# Reshaping a minibinder against a mycobacterial PPE protein

The binder covers a surface of a Mycobacterium PPE family domain-containing protein where a helix bearing hydrophobic side chains lies among charged and polar neighbors. It faces this surface with its third and fourth helices.

Target sequence: MGGLRLGNPGVSAGSAGAGDSALVDDGGYPTEWGIAAVRGFHGSPAAMVDLLEQMWWTPTLMTVDEWLDGQLRTVVRVSLVTGGWSGNEQLIDSLVGSMFHLRFWESSHRGGLHVYEVPKREWEVAGPLGAIAAEGDRG

Starting binder: GIEEEIAADLDAIGEEFGDDLDGIARELFALLEKYAAKGALDEVFDLALDFLFEVKQSNPDAVKVAKQVRRYYRELDAERDLREQQ

Structure prediction before any mutation:
Amino acid sequence: MGGLRLGNPGVSAGSAGAGDSALVDDGGYPTEWGIAAVRGFHGSPAAMVDLLEQMWWTPTLMTVDEWLDGQLRTVVRVSLVTGGWSGNEQLIDSLVGSMFHLRFWESSHRGGLHVYEVPKREWEVAGPLGAIAAEGDRG
Amino acid sequence: GIEEEIAADLDAIGEEFGDDLDGIARELFALLEKYAAKGALDEVFDLALDFLFEVKQSNPDAVKVAKQVRRYYRELDAERDLREQQ
């Protein structure tokens, strides 16, 4: 029951193909639509993190903080802690295959902690951050 | 154009080094410097990441190379910002 988002339109539409397909099922697990949203993601790093937060079981296991890098430029440091829950681990598996991961990954640690750092100037810049190109881009 | 030149250089790196990630990293650093001098730093960085995305399909440690390349890109970008402030 943890991670289920009651009142979320996506939950009520988990078996239907309406425009806002459910991102998580009644058990709080990512649906095929949720996984596809990560794999095909096109948007900003901020929007990717927001998508993950909508699907992450226990939002307090995600943090977003600002740091200065060695060039005195602001980076957004995103920490994702799975807590060992298989739904979160499934999301991490999808994320690992993404351009977001390739572009921003800093470290992964035993216990399910994954750290990303995104330059602040890129935080709201849209791009193809998923694992696959949109079908129109391949045409 | 400049992007076709970059792509050709990346193809040559892939052909020569294959799965030699240390060699790829060294060549990508050199490539960043080459195209930074030509005013195409952002172009070469984006194409290098596309290249590494393909490498990652058979060499998962390519993500570590991407981290190294990204950090060098940020150094070169900071140098560019300083020059442009003058």

Every complex here is modeled, and every binding outcome is predicted rather than measured. Substitutions are made in the working design, the best binder so far.

## L49Y

Problem: What happens when L49Y puts an aromatic ring on helix 3?

Solution: The design is far inferior by the score. Binder L49 rests against target R103, while tyrosine reaches target L102 as well. The added contact does not explain the loss, though the ring may fit poorly. Leucine stays.

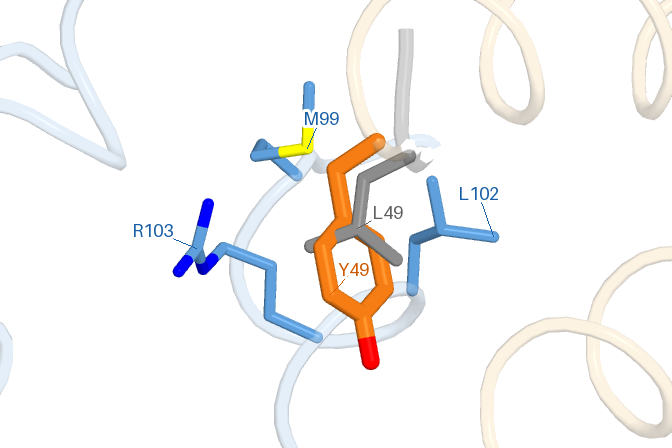
L49Y beside target M99, L102 and R103, with the old side chain gray, the new one orange and target residues blue. Only one of the repeated predictions is pictured each time, with dashes for its possible hydrogen bonds; a bond that most other predictions lack is treated as absent in the text.

## R74A+E75V

Problem: How does helix 4 fare when R74A+E75V removes two charges?

Solution: The pair is computed to be favorable and enters the working design. Binder position 74 gives up packing against target P119, and both new residues only graze target Q71. Removing an arginine near the target's own arginines may help, but neither substitution is tested alone.

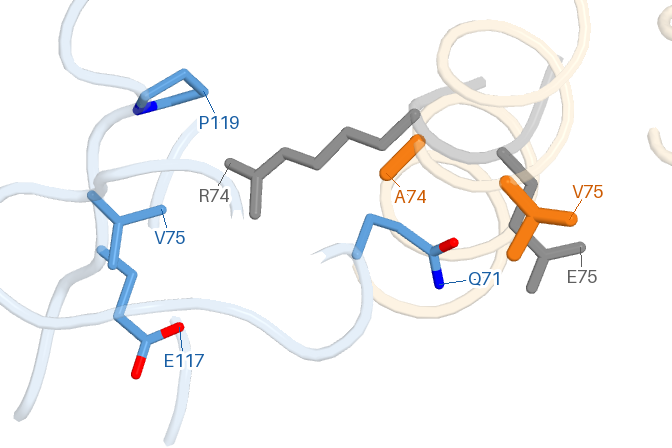
R74A+E75V with target Q71, E117 and P119.

## R71F

Problem: Can a ring replace a charge on helix 4, as in R71F?

Solution: R71F is computed to be strongly unfavorable. Binder R71 forms a salt bridge with target E106, which phenylalanine cannot do, and the binder is no longer placed reliably. That charge pair probably helps anchor it.

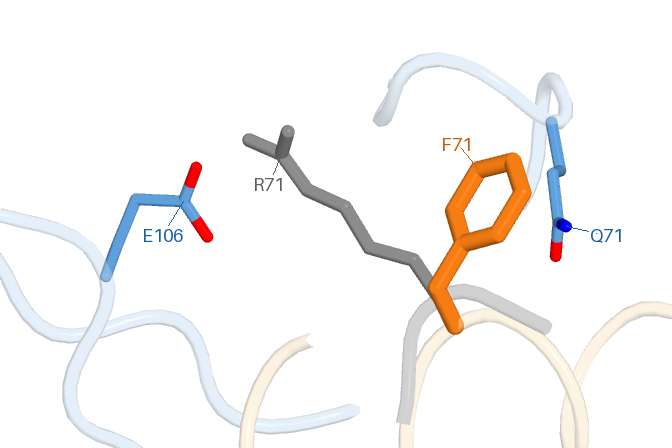
R71F near target Q71 and E106.

## A66N+R70M

Problem: What follows from A66N+R70M, a turn apart on helix 4?

Solution: By the score, this design is far inferior, and its placement is uncertain. Binder A66 lies against target L102, while binder R70 pairs with target E106 and hydrogen-bonds to the backbone of target R103 and W105. Methionine cannot donate those bonds, and asparagine brings polarity to a hydrophobic spot. Either could be responsible.

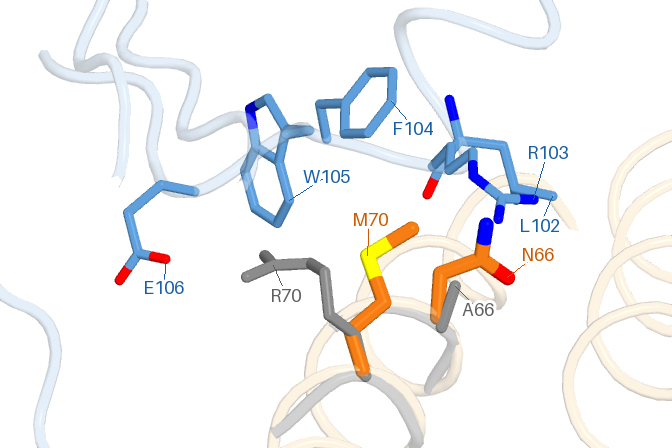
A66N+R70M laid onto the earlier pose, beside target L102 through E106.

## V63P+A78I

Problem: Does V63P+A78I, toward opposite ends of helix 4, suit this surface?

Solution: The result is computed to be very unfavorable. Binder position 63 moves from target W105 to L102, and binder I78 adds target R73 to its Q71 contact. Binder Y73 loses its hydrogen bond to target R121. Proline may disturb the helix, or isoleucine may be too bulky.

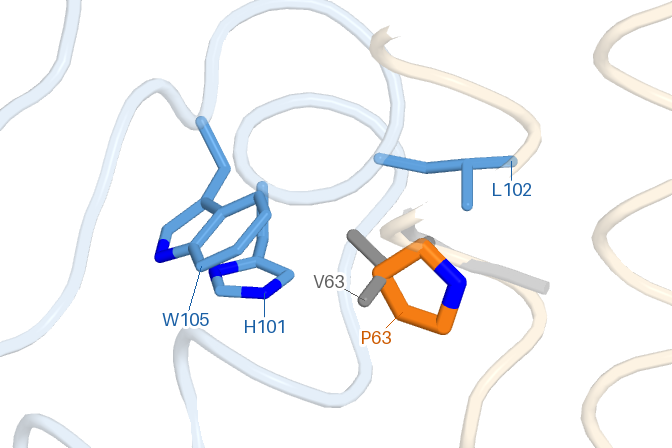
V63P beside target H101, L102 and W105.

## L49Y+V75I

Problem: What if L49Y+V75I enlarges a side chain on each helix?

Solution: The design is markedly inferior by the score. Binder L49 meets target R103 and binder V75 skims target Q71, but the variant has no dependable placement. Tyrosine's earlier result makes it the likelier cause.

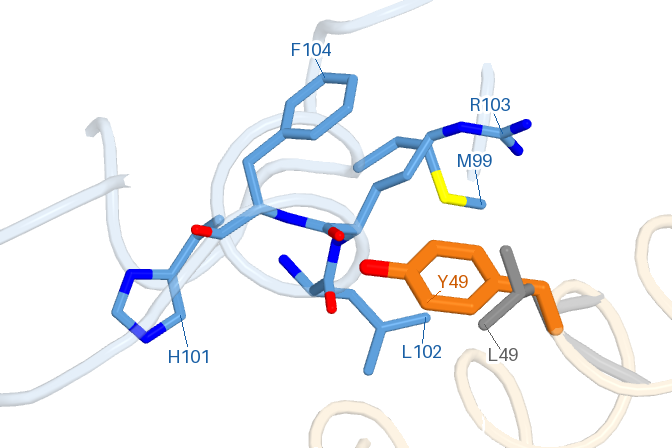
L49Y laid onto the earlier pose, near target M99, L102 and R103.

## F45D

Problem: How does helix 3 take the negative charge of F45D?

Solution: F45D is computed to be highly unfavorable. Binder F45 only brushes target R103, yet with aspartate the complex cannot be modeled with confidence. So light a contact does not explain so large a loss.

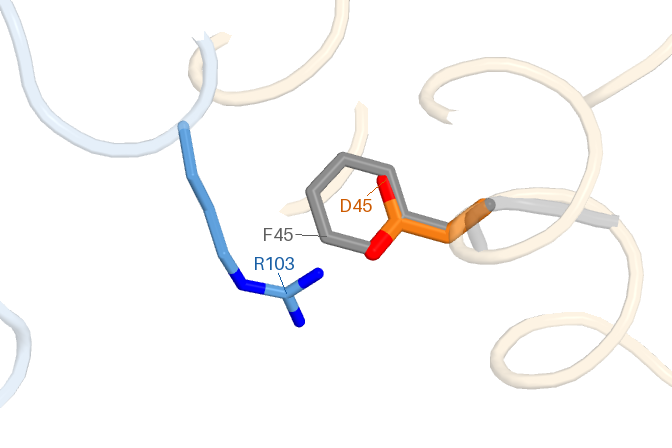
F45D laid onto the earlier pose, beside target R103.

## K67H+D77T

Problem: What does K67H+D77T do to the fit of helix 4?

Solution: It is far inferior by the score, with no trustworthy binding arrangement. In the working design, binder K67 forms a salt bridge with target E106, and binder D77 with target R73 and R121. Largely neutral replacements probably forfeit these attractions.

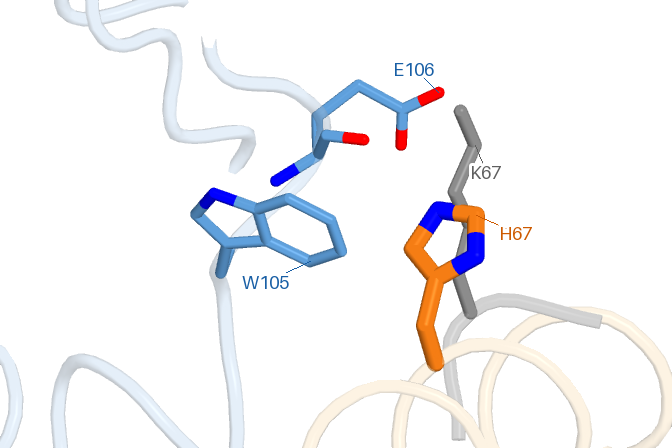
K67H with target W105 and E106.

## K56S+A78V

Problem: What comes of shortening one side chain and enlarging another in K56S+A78V?

Solution: The pair is superior by the score and is carried forward. Binder K56, on helix 3, hydrogen-bonds to the backbone of target V96 and leans on target L102; serine hardly reaches L102. Binder V78 keeps alanine's contact with target Q71. Valine may fill that space better, but the contacts do not settle the cause.

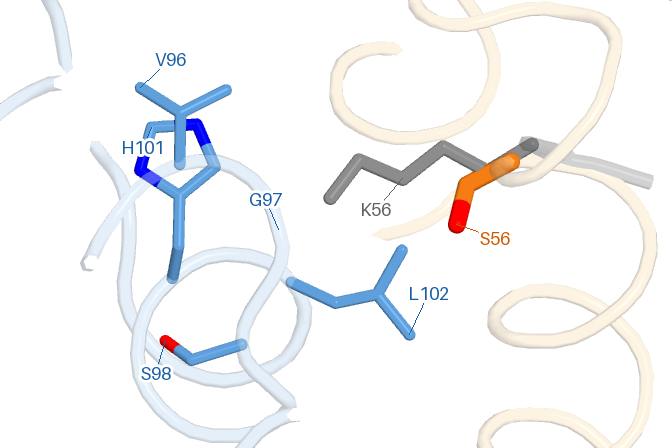
K56S near target V96, H101 and L102.

## L49Y

Problem: How does L49Y behave in this updated working design?

Solution: Again it is computed to be strongly unfavorable. Tyrosine adds target L102 to leucine's contact with target R103, while binder F53 loses target A134. The repeated result suggests that this site suits leucine's size and shape.

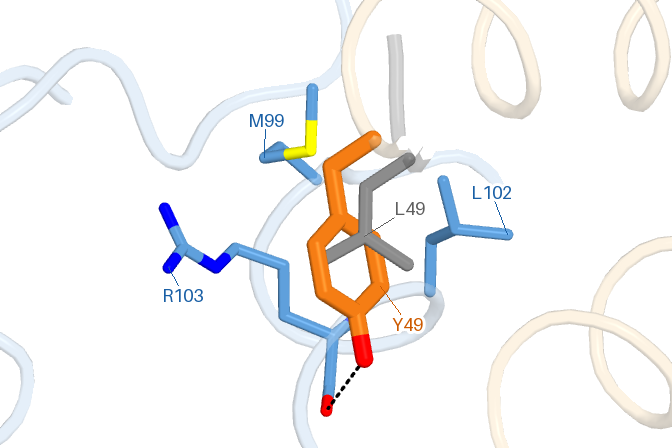
L49Y with target M99, L102 and R103.

## R71M+A74M

Problem: What do the two methionines of R71M+A74M bring to helix 4?

Solution: They make the design greatly inferior by the score. Binder position 71 loses its salt bridge with target E106, and binder M74, like alanine, makes only glancing contacts. The binder shifts, and its V78 leaves target Q71. As with R71F, the missing charge is a plausible cause.

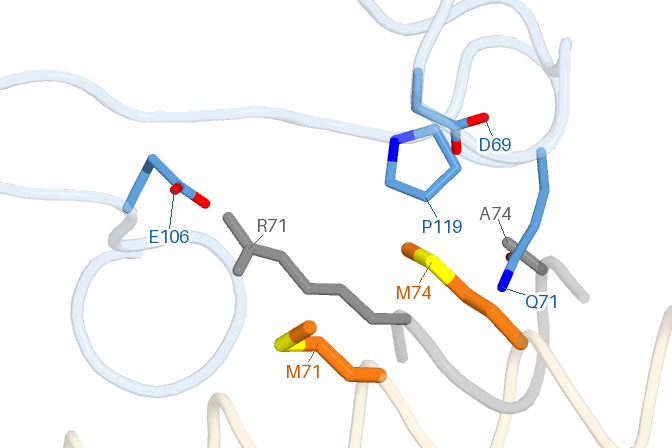
R71M+A74M among target D69, Q71, E106 and P119.

## K67Y+D77W

Problem: Are large aromatics, as in K67Y+D77W, a match for helix 4's side of the interface?

Solution: They are computed to be very unfavorable, leaving the binder's position in doubt. Neither ring can reproduce the salt bridges to target E106, R73 and R121. Two different pairs have now lost here, suggesting that at least one charge matters.

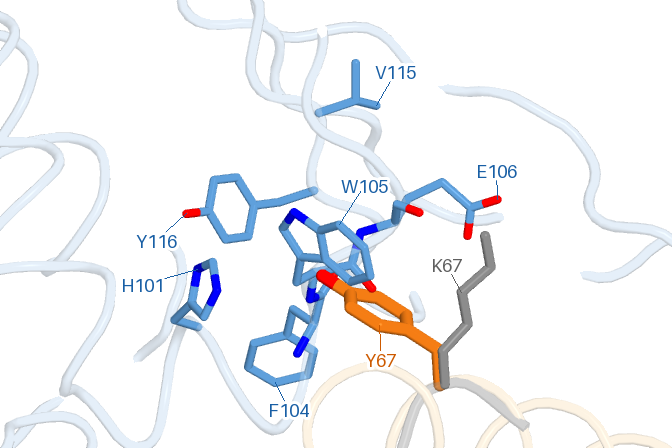
K67Y laid onto the earlier pose, near target W105, E106 and Y116.

## F45K

Problem: How does helix 3 take the positive charge of F45K?

Solution: F45K is computed to be favorable and joins the working design. Where phenylalanine grazes target R103, lysine forms a salt bridge with target E122, despite R103's like charge nearby. Binder D50 gains a bridge to target R103, while binder D81 loses one to target R73. An acidic partner could explain why lysine helps and aspartate hurts.

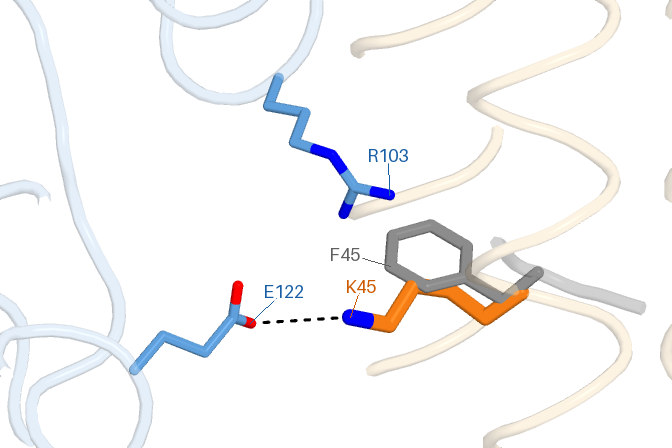
F45K with target R103 and E122.

## L49I+Y73L

Problem: What results when L49I+Y73L moves a branch on helix 3 and removes a ring on helix 4?

Solution: By the score, the design is far inferior. Binder position 49 trades target L102 for M99, and binder position 73 loses its hydrogen bond to target R121. Binder D46 and D50 also lose their bridges to target R103. Either substitution may unsettle this polar network.

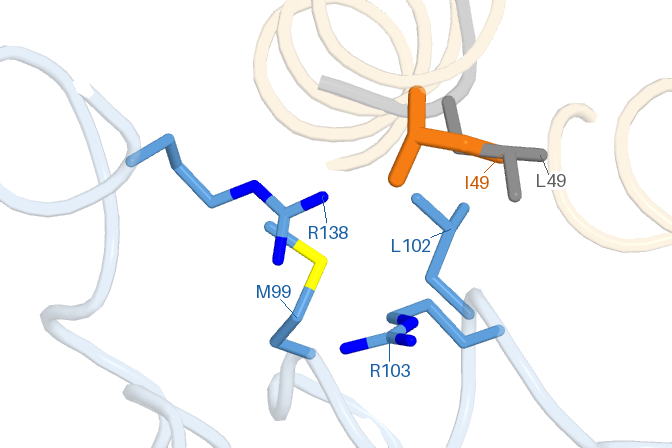
L49I among target M99, L102, R103 and R138.

## A74Q+V75S

Problem: What is the effect of making helix 4 more polar with A74Q+V75S?

Solution: The pair is computed to be unfavorable. Binder V75 by now packs against target Q71, which serine scarcely reaches, and position 74 remains marginal as glutamine. Binder V78 also loses target R73, so reduced packing may be the cost.

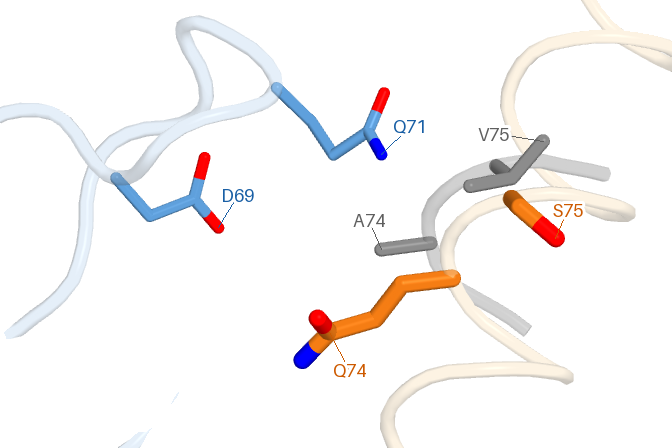
A74Q+V75S beside target D69 and Q71.

## L52I+F53T

Problem: How do the beta-branched residues of L52I+F53T serve on helix 3?

Solution: The design is far inferior by the score and cannot be placed reliably. Binder L52 and F53 both cover target L102, and F53 also meets target S98, M99 and R138. Threonine probably cannot cover that patch, and beta branching may weaken the helix.

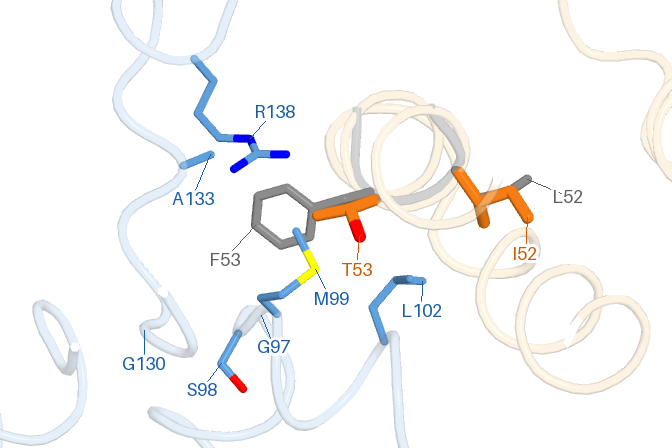
L52I+F53T laid onto the earlier pose, near target S98, M99, L102 and R138.

## E54A

Problem: What changes when E54A trims an acid from helix 3?

Solution: The design is about level by the score, so the working design stands. Binder E54 forms a salt bridge with target R138, whereas alanine makes no lasting contact. This bridge to a loop apparently contributes little.

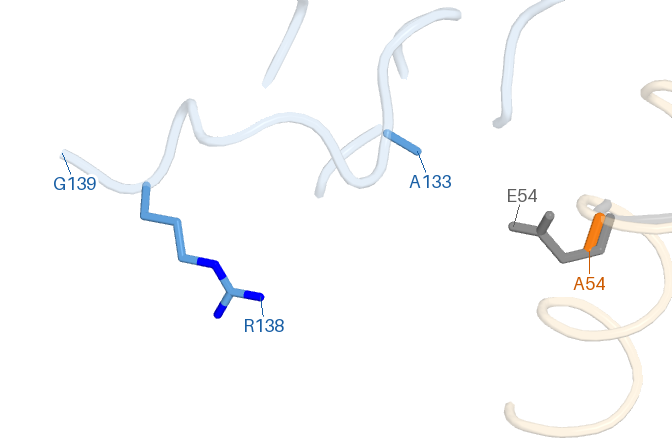
E54A near target A133, R138 and G139.

## F45K+K56S+R74A+E75V+A78V

The best design carries these five substitutions and is far superior to the start by the score, with a confidently predicted interface.

Final binder: GIEEEIAADLDAIGEEFGDDLDGIARELFALLEKYAAKGALDEVKDLALDFLFEVSQSNPDAVKVAKQVRRYYAVLDVERDLREQQ

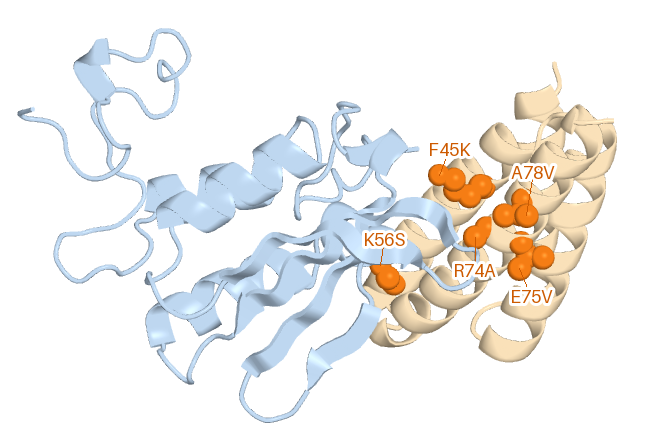
The final complex, with the target pale blue, the binder pale orange and the substituted side chains as orange spheres.

On binder helix 3, the predictions favor hydrophobic L49, L52 and F53 around target L102, acidic D46 and D50 facing target R103, and lysine at 45 reaching target E122.

On helix 4, they favor basic K67 and R71 at target E106, binder R70 bonding to the target backbone, and binder Y73 and D77 engaging target R121, with D77 also bridging target R73. Near target Q71, they prefer alanine at binder position 74 and valines at 75 and 78. Many of these preferences rest on paired substitutions or on contacts alone.

The predictions argue against tyrosine at binder position 49, aspartate at 45, and stripping helix 4 of the charges that meet target E106, R73 and R121.